# Mutating a nanobody against a bacterial addiction module antitoxin

The target is a bacterial addiction module antitoxin, or possibly one domain of it: MEKYNIELTYSAEKALFQLSKEPIQKIMAAIQSLTENPYPVGCRKLSGEDGIYRIRVGTYRIIYSIHKKEILIKILKVGHRKEIYR

The starting binder is a nanobody (VHH) of 126 residues: EVQLQASGGGLVQAGGSLRLSCAASGRTSGLFMMAWFRQAPGKEREFVTAIQLITGDTSYTDSVKGRFTISRDNAKNTVYLEMNSLKPEDTAVYYCATRKYLTSGSPSDPSIYDYWGQGTQVTVSS

Computed backbone of the complex, before any changes:
């Protein structure tokens, strides 16, 4: 069972630090779970980009890329569902 | 890369207090965890405490619970260790360590940390 390392982009990190404590906890728990399962129930592949996925955490969305050769996940964006695609 | 500077060590009598600082510089974005380890002469490096830099979640080895408190100032890329009720067995070089990648490894496992500071000496006299 391969365990992925997770890297935050600067944009994702900045977004996390702007959130209140409760959503940060839930979002980070979901991100942590990606280390063991990069394709959790409810993940969705985003069209037009190979290896880019989205998961939902409450009203927030986490966009991430999976790099299988490096066994690495990059967290690309974190944000409220109404704002994350802008 | 990331560089860590530990400071604040010194000589203190048993029952006293010290505050250690670990300041991170260089490419500091993306750090997930900051930890303190300590090493007494002739002994292996042992885990003291860690803080998750995003969530603020903390962990402590049993022998320091209730006496030591880890905290963070993310704006300064600095972690603090408040050490109270110090005992002679707390005498050691204290090292701070950090990592960039989130992984499933235990915070107490020294092998998960990518960057280490030079350490600061704490000496507790009886």
């Amino acid at each position: 069972m391969e365990k992925y390392n997770i890297e935050l982009t600067y944009s994702a990190e900045k977004a996390l630090f702007q959130l209140s404590k409760e959503p940060i906890q839930k979002i980070m728990a979901a991100i942590q779970s990606l280390t063991e399962n990069p394709y959790p129930v409810g993940c969705r592949k985003l069209s037009g980009e190979d290896g880019i996925y989205r998961i939902r955490v409450g009203t927030y969305r986490i966009i991430y890329s999976i790099h299988k050769k490096e066994i690495l996940i990059k967290i690309l964006k974190v944000g409220h569902r109404k704002e994350i695609y802008r | 890369e990331v560089q860590l500077q530990a400071s604040g060590g010194g000589l203190v009598q048993a029952g006293g207090s010290l505050r250690l600082s670990c300041a991170a510089s260089g490419r500091t974005s993306g750090l997930f965890m900051m930890a303190w380890f300590r090493q007494a002469p002739g002994k292996e490096r042992e885990f003291v405490t860690a803080i998750q830099l995003i969530t603020g979640d903390t962990s402590y080895t049993d022998s320091v619970k209730g006496r030591f408190t880890i905290s963070r100032d993310n704006a300064k890329n600095t972690v603090y260790l408040e050490m109270n009720s110090l005992k002679p067995e707390d005498t050691a070089v204290y090292y701070c360590a950090t990592r960039k990648y989130l992984t499933s490894g235990s915070p107490s496992d020294p092998s998960i940390y990518d960057y280490w500071g030079q350490g600061t000496q704490v000496t507790v006299s009886s």

Residues are numbered sequentially along each chain, not by an antibody scheme. All structures and binding effects described here are computed predictions, not laboratory measurements.

The nanobody engages the target with all three CDR loops. In CDR1, the Gly30 backbone hydrogen-bonds to target Glu13, and Phe32 rests on target Leu8 and Met28. In CDR2, Ile54 and Thr55 cover a helical surface formed by the target's Leu16, Phe17, Gln25 and Met28, while Asp57 hydrogen-bonds to that Gln25. Framework Asn74 also meets target Phe17.

In CDR3, Tyr101 lies across the target's strand residues Asn5, Glu7 and Leu72. Leu102 forms a backbone-to-backbone hydrogen bond with target Ile6 and nestles against target Ile6, Ile31 and Gln32. Thr103 adds a backbone hydrogen bond to target Gln32.

Each variant mutates the nanobody and is compared with the template, the best design so far.

1. R99L+Y101Q+L102F ranks worse than the starting design. Arg99 has no steady target contact, but the other two CDR3 mutations remove an aromatic ring from the target's strands and put a bulkier group beside target Ile6 and Ile31. The variant cannot be placed reliably, so the cause is uncertain.

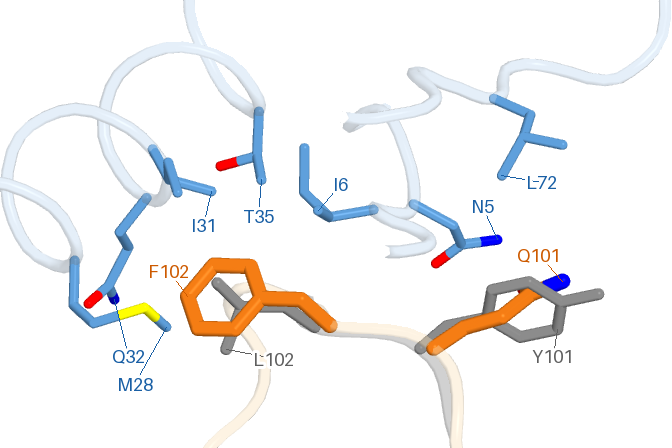
L102F and Y101Q near target Asn5, Ile6, Ile31 and Gln32, with old side chains in gray, new ones in orange and target residues in blue. Each close-up shows one of several predicted models, with close polar atoms joined by dashes; the description keeps to bonds found in a majority of the models.

2. F32N+D114N ranks better and becomes the template. Asn32 gives up the ring's contacts with target Leu8 and Met28, and binder Leu102 takes them over, leaving target Ile31 and Gln32. D114N removes a negative charge from CDR3 but makes no lasting contact. The contacts do not explain the gain, and neither mutation can be credited alone.

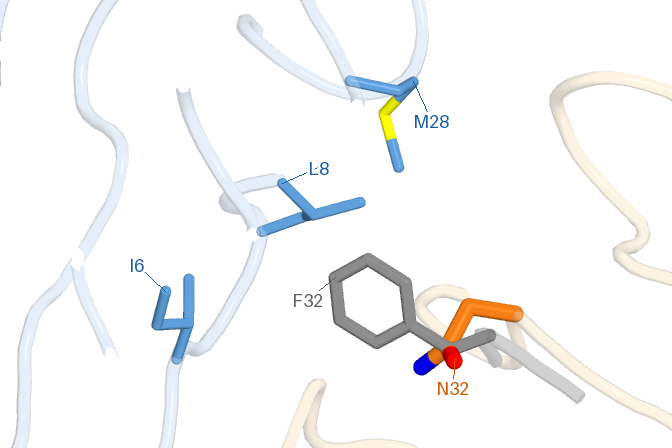
F32N beside target Ile6, Leu8 and Met28.

3. S29A+I54W+D57F is predicted to destabilize the complex severely, and no dependable pose emerges. Ser29 only grazes target Glu13. Tryptophan may be too large for the place Ile54 fills against target Phe17 and Met28, and phenylalanine cannot reproduce the hydrogen bond from Asp57 to target Gln25.

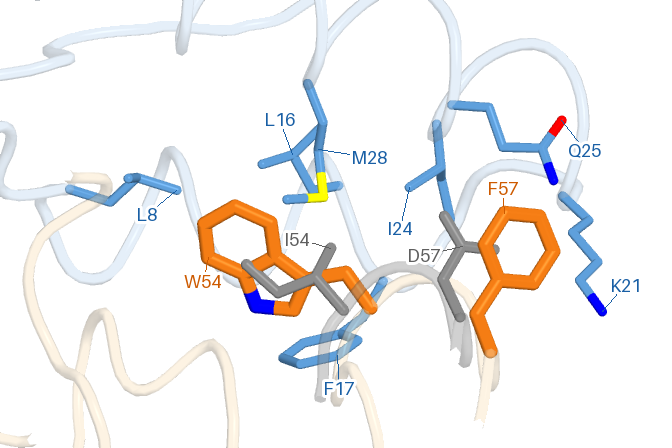
I54W and D57F with target Phe17, Gln25 and Met28.

4. Y101I+L102K scores far below the template. With the binding mode unresolved, only the old contacts offer clues. Leu102 sits among target Ile6, Leu8 and Met28, where burying a lysine charge would probably be costly, and isoleucine lacks the broad face that Tyr101 presents to the strands.

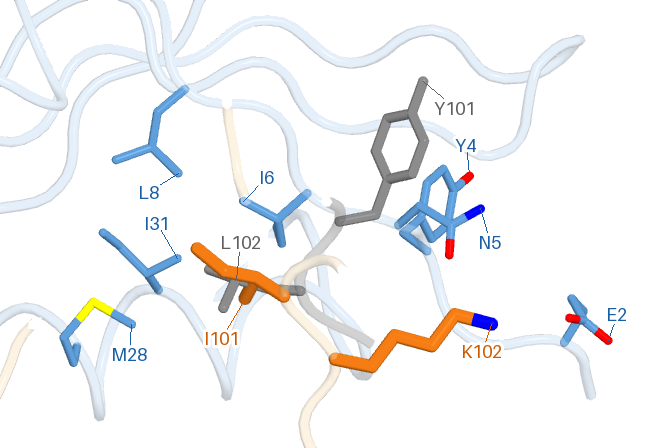
L102K and Y101I with target Asn5, Ile6, Leu8 and Met28.

5. Y101R is inferior by the score. Arginine keeps the contacts with target Asn5, Glu7 and Leu72 and gains a salt bridge to Glu7, but no longer reaches target Ile6. This single mutation suggests that a flat ring suits the strand surface better than a flexible chain, even one of complementary charge.

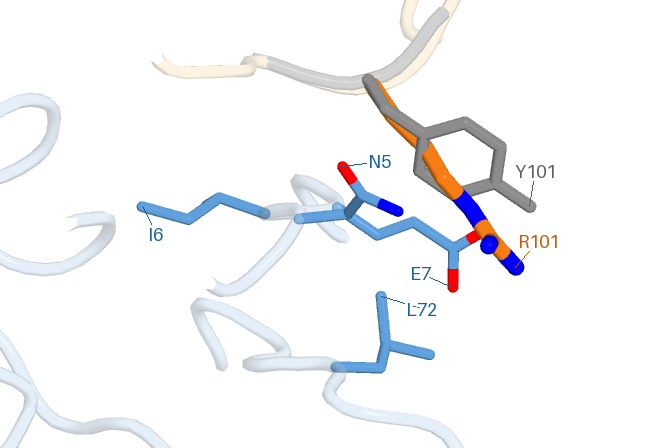
Y101R against target Asn5, Ile6, Glu7 and Leu72.

6. For G30K+Q52I, the predicted effect is strongly negative, and the binder's position becomes uncertain. In the template, Gly30 bonds to target Glu13 through its backbone, while CDR2 Gln52 only brushes target Met28. Glycine may permit a loop shape that lysine disfavors, although Q52I could also be responsible.

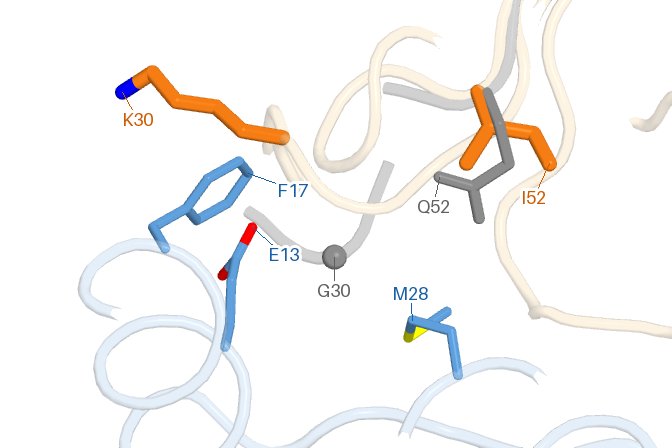
G30K and Q52I, overlaid on the template's pose, near target Glu13, Phe17 and Met28.

7. L31G+Y101L+T103V ranks much worse. Leu101 retains target Asn5 and Glu7 but loses Ile6 and Leu72. Val103 keeps the backbone bond to target Gln32 and adds contact with Asn5, and binder Leu53 now meets target Phe17. Gly31, like the leucine before it, hardly touches target Glu13, but the neighboring Gly30 loses its bond to that residue. A loosened CDR1 and thinner coverage of the strands plausibly outweigh the new contacts.

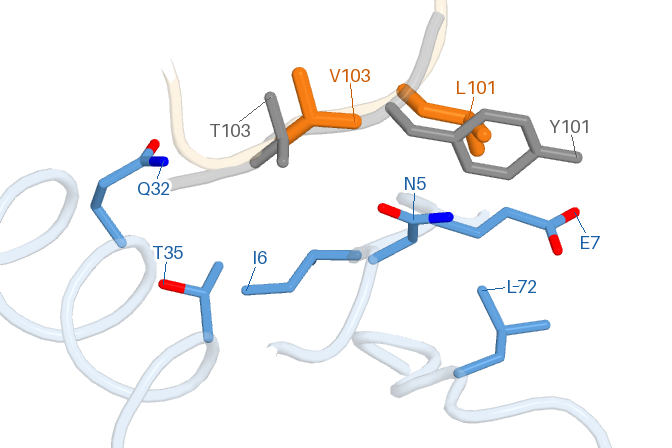
Y101L and T103V with target Asn5, Ile6, Glu7, Gln32 and Leu72.

8. R99N+S104Q falls far below the template in score and yields no trustworthy pose. Both CDR3 positions are peripheral: Arg99 skims target Gln32, and Ser104 lies lightly against target Lys3, Gln32, Thr35 and Glu36. Glutamine may crowd this edge, but such faint contacts do not account for so large a loss.

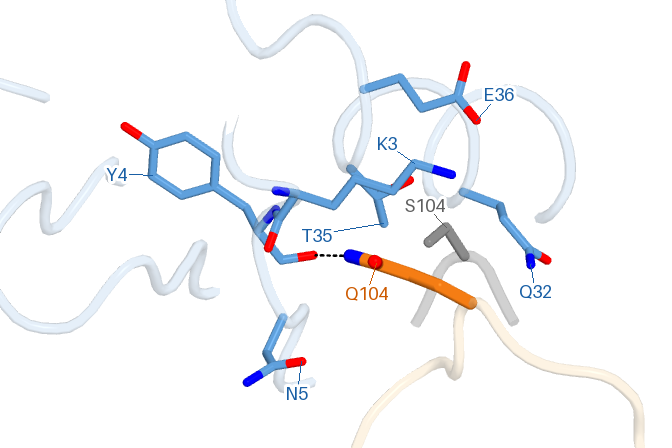
S104Q near target Lys3, Gln32, Thr35 and Glu36.

9. Q52N+R99A+S104A is predicted to stabilize the complex, and all three mutations are carried forward. Asn52 and Ala99 shed marginal contacts with target Met28 and Gln32, respectively. Ala104 settles against target Lys3, and binder Ile54 gains contact with target Leu8. Smaller side chains may let the loops seat more closely, though their separate contributions are unknown.

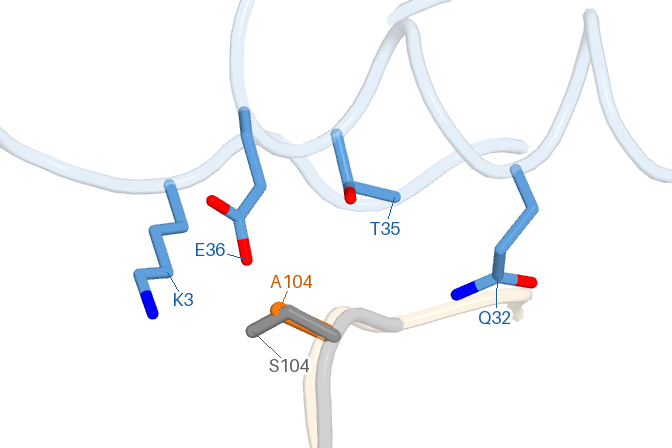
S104A with target Lys3, Gln32, Thr35 and Glu36.

10. N32F is superior by the score and gives the new template. Whereas Asn32 has no steady partner, the restored ring contacts target Ile6, Glu7, Leu8 and Met28. Binder Leu102 moves from Leu8 and Met28 back to target Ile31 and Gln32, so two hydrophobic side chains now share the surface between strand and helix. The gain in variant 2 may therefore have come despite F32N, although the surrounding sequence has since changed.

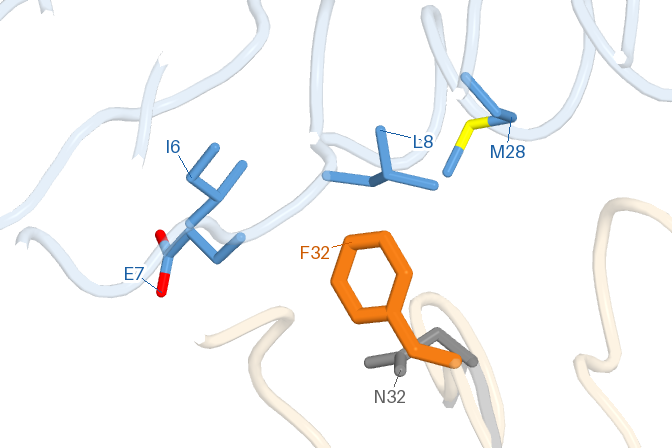
N32F against target Ile6, Glu7, Leu8 and Met28.

11. S29R+L53F has a negative predicted effect. In CDR1, Arg29 lies against target Tyr10, which serine only approaches. In CDR2, Phe53 remains as marginal to target Phe17 as leucine is. The added bulk buys little interface, and the contacts reveal no clear reason for the decline.

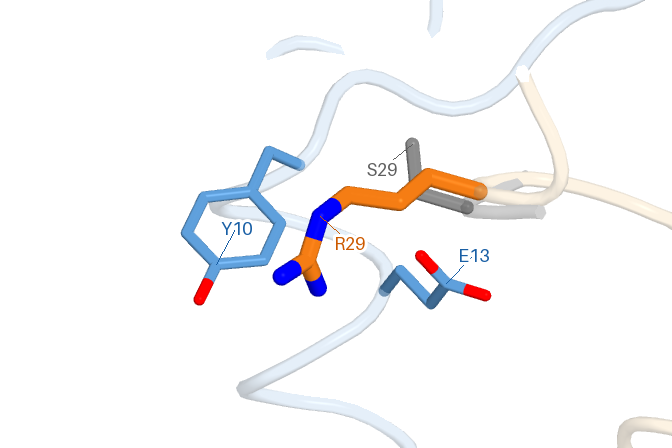
S29R beside target Tyr10 and Glu13.

12. T28N+I54L+K100M ranks far worse, without a reliable docking arrangement. Thr28 has no steady target contact and Lys100 scarcely reaches target Ile6, whereas Ile54 presses on target Phe17 and Met28. Leucine is equally large but branches differently, which might spoil that fit. The other mutations could instead disturb their loops.

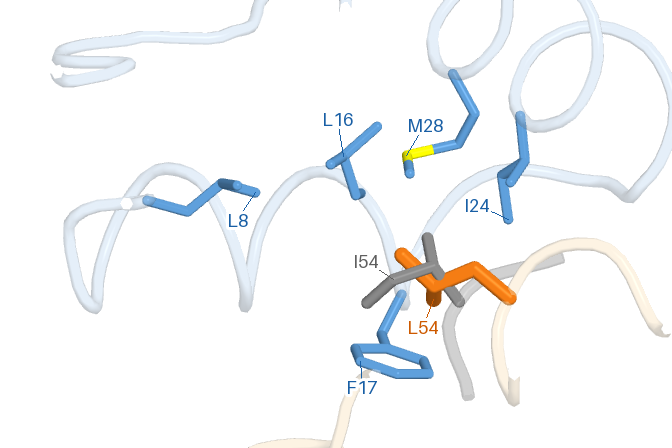
I54L among target Leu8, Leu16, Phe17, Ile24 and Met28.

13. F32E+I54L is predicted to destabilize the complex greatly, and its pose is again unresolved. Glutamate would bring a negative charge to the ring's place near target Ile6, Leu8 and Met28, close to the like-charged Glu7. That mismatch could suffice, so this second loss involving I54L does not establish that leucine is harmful.

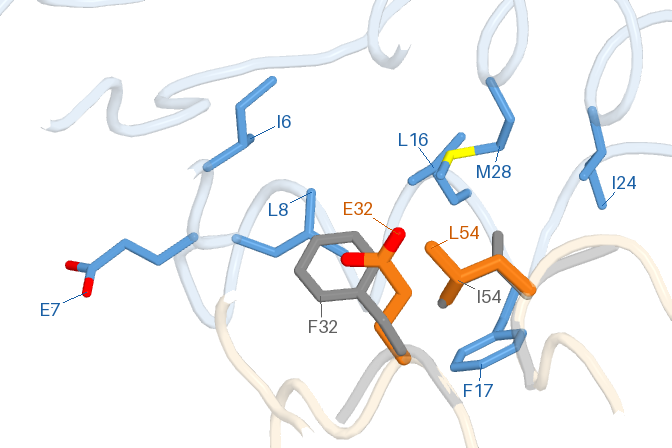
F32E and I54L, overlaid on the template's pose, with target Ile6, Glu7, Leu8, Phe17 and Met28.

14. D57S+T103Y is markedly inferior by the score. The shorter Ser57 loses the hydrogen bond to target Gln25. Tyr103 preserves the backbone bond to target Gln32 and reaches Asn5, but binder Phe32 loses contact with target Glu7 and Leu102 no longer packs against target Ile6. The large ring may displace its neighbors, compounding the missing bond.

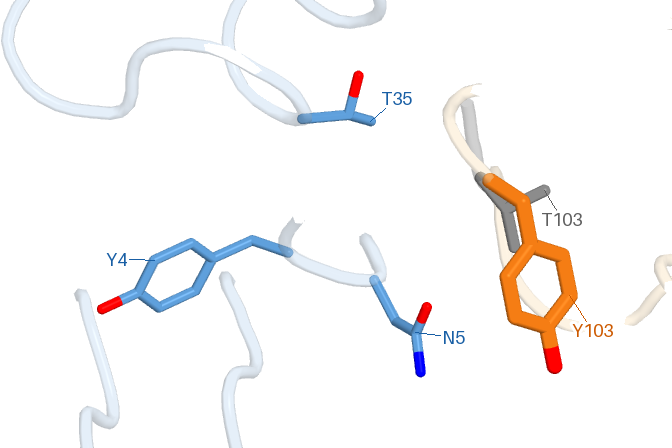
T103Y near target Tyr4, Asn5 and Thr35.

15. D57S+Y101E scores far below the template, and the model cannot place it with confidence. It removes both the side chain that bonds to target Gln25 and the ring covering target Asn5, Glu7 and Leu72. Repulsion between the new glutamate and Glu7 may add to these losses.

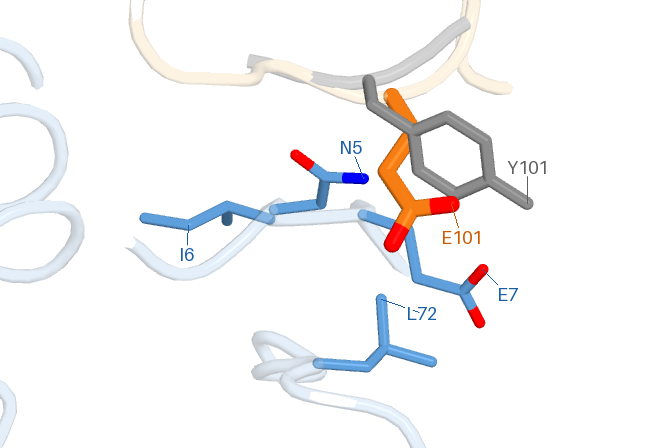
Y101E, overlaid on the template's pose, with target Asn5, Ile6, Glu7 and Leu72.

16. L102H alone has a strongly negative predicted effect and leaves no well-defined pose. Leucine fits against target Ile6, Ile31 and Gln32 while its backbone pairs with Ile6. A rigid, polar imidazole probably suits this largely nonpolar site poorly and may unsettle that pairing too.

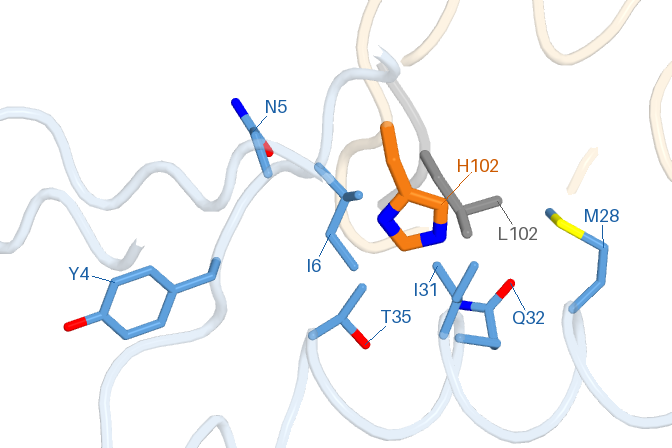
L102H, overlaid on the template's pose, near target Ile6, Met28, Ile31 and Gln32.

The best design overall is variant 10, which carries Q52N+R99A+S104A+D114N relative to the start and has its original Phe32 restored. It ranks far better than the starting design, and its interface is predicted with confidence.

Its sequence is: EVQLQASGGGLVQAGGSLRLSCAASGRTSGLFMMAWFRQAPGKEREFVTAINLITGDTSYTDSVKGRFTISRDNAKNTVYLEMNSLKPEDTAVYYCATAKYLTAGSPSDPSIYNYWGQGTQVTVSS

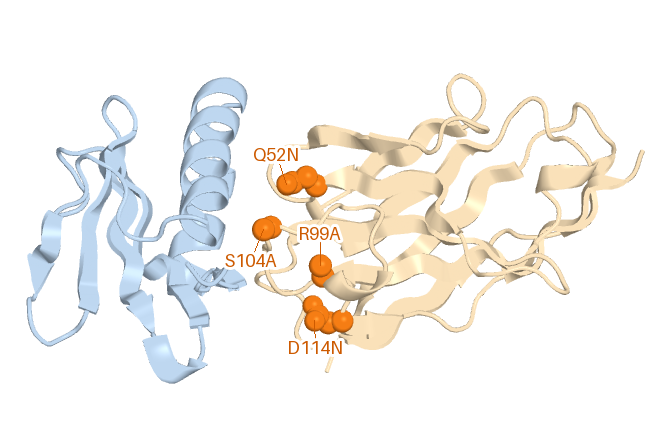
The final complex, with the target in pale blue, the binder in pale orange and side chains that differ from the start as orange spheres.

The predictions favor a binder that covers the target's hydrophobic surface between strand and helices with well-fitted nonpolar side chains. The clearest evidence, from single mutations, supports phenylalanine at binder position 32 against target Ile6, Leu8 and Met28, tyrosine at 101 across target Asn5, Glu7 and Leu72, and leucine at 102 against target Ile6 and Ile31. Ile54 and Thr55 extend this coverage to target Phe17, Gln25 and Met28, although Ile54 is never changed alone and Thr55 is untested.

The best model also retains backbone hydrogen bonds from binder Gly30, Leu102 and Thr103 to target Glu13, Ile6 and Gln32, respectively, and the bond from binder Asp57 to target Gln25. At binder positions 52, 99 and 104, smaller side chains are favored as a group. The predictions argue against charged or polar groups in the hydrophobic center, against trading the Tyr101 ring for a salt bridge and, more tentatively, against extra bulk at the rim.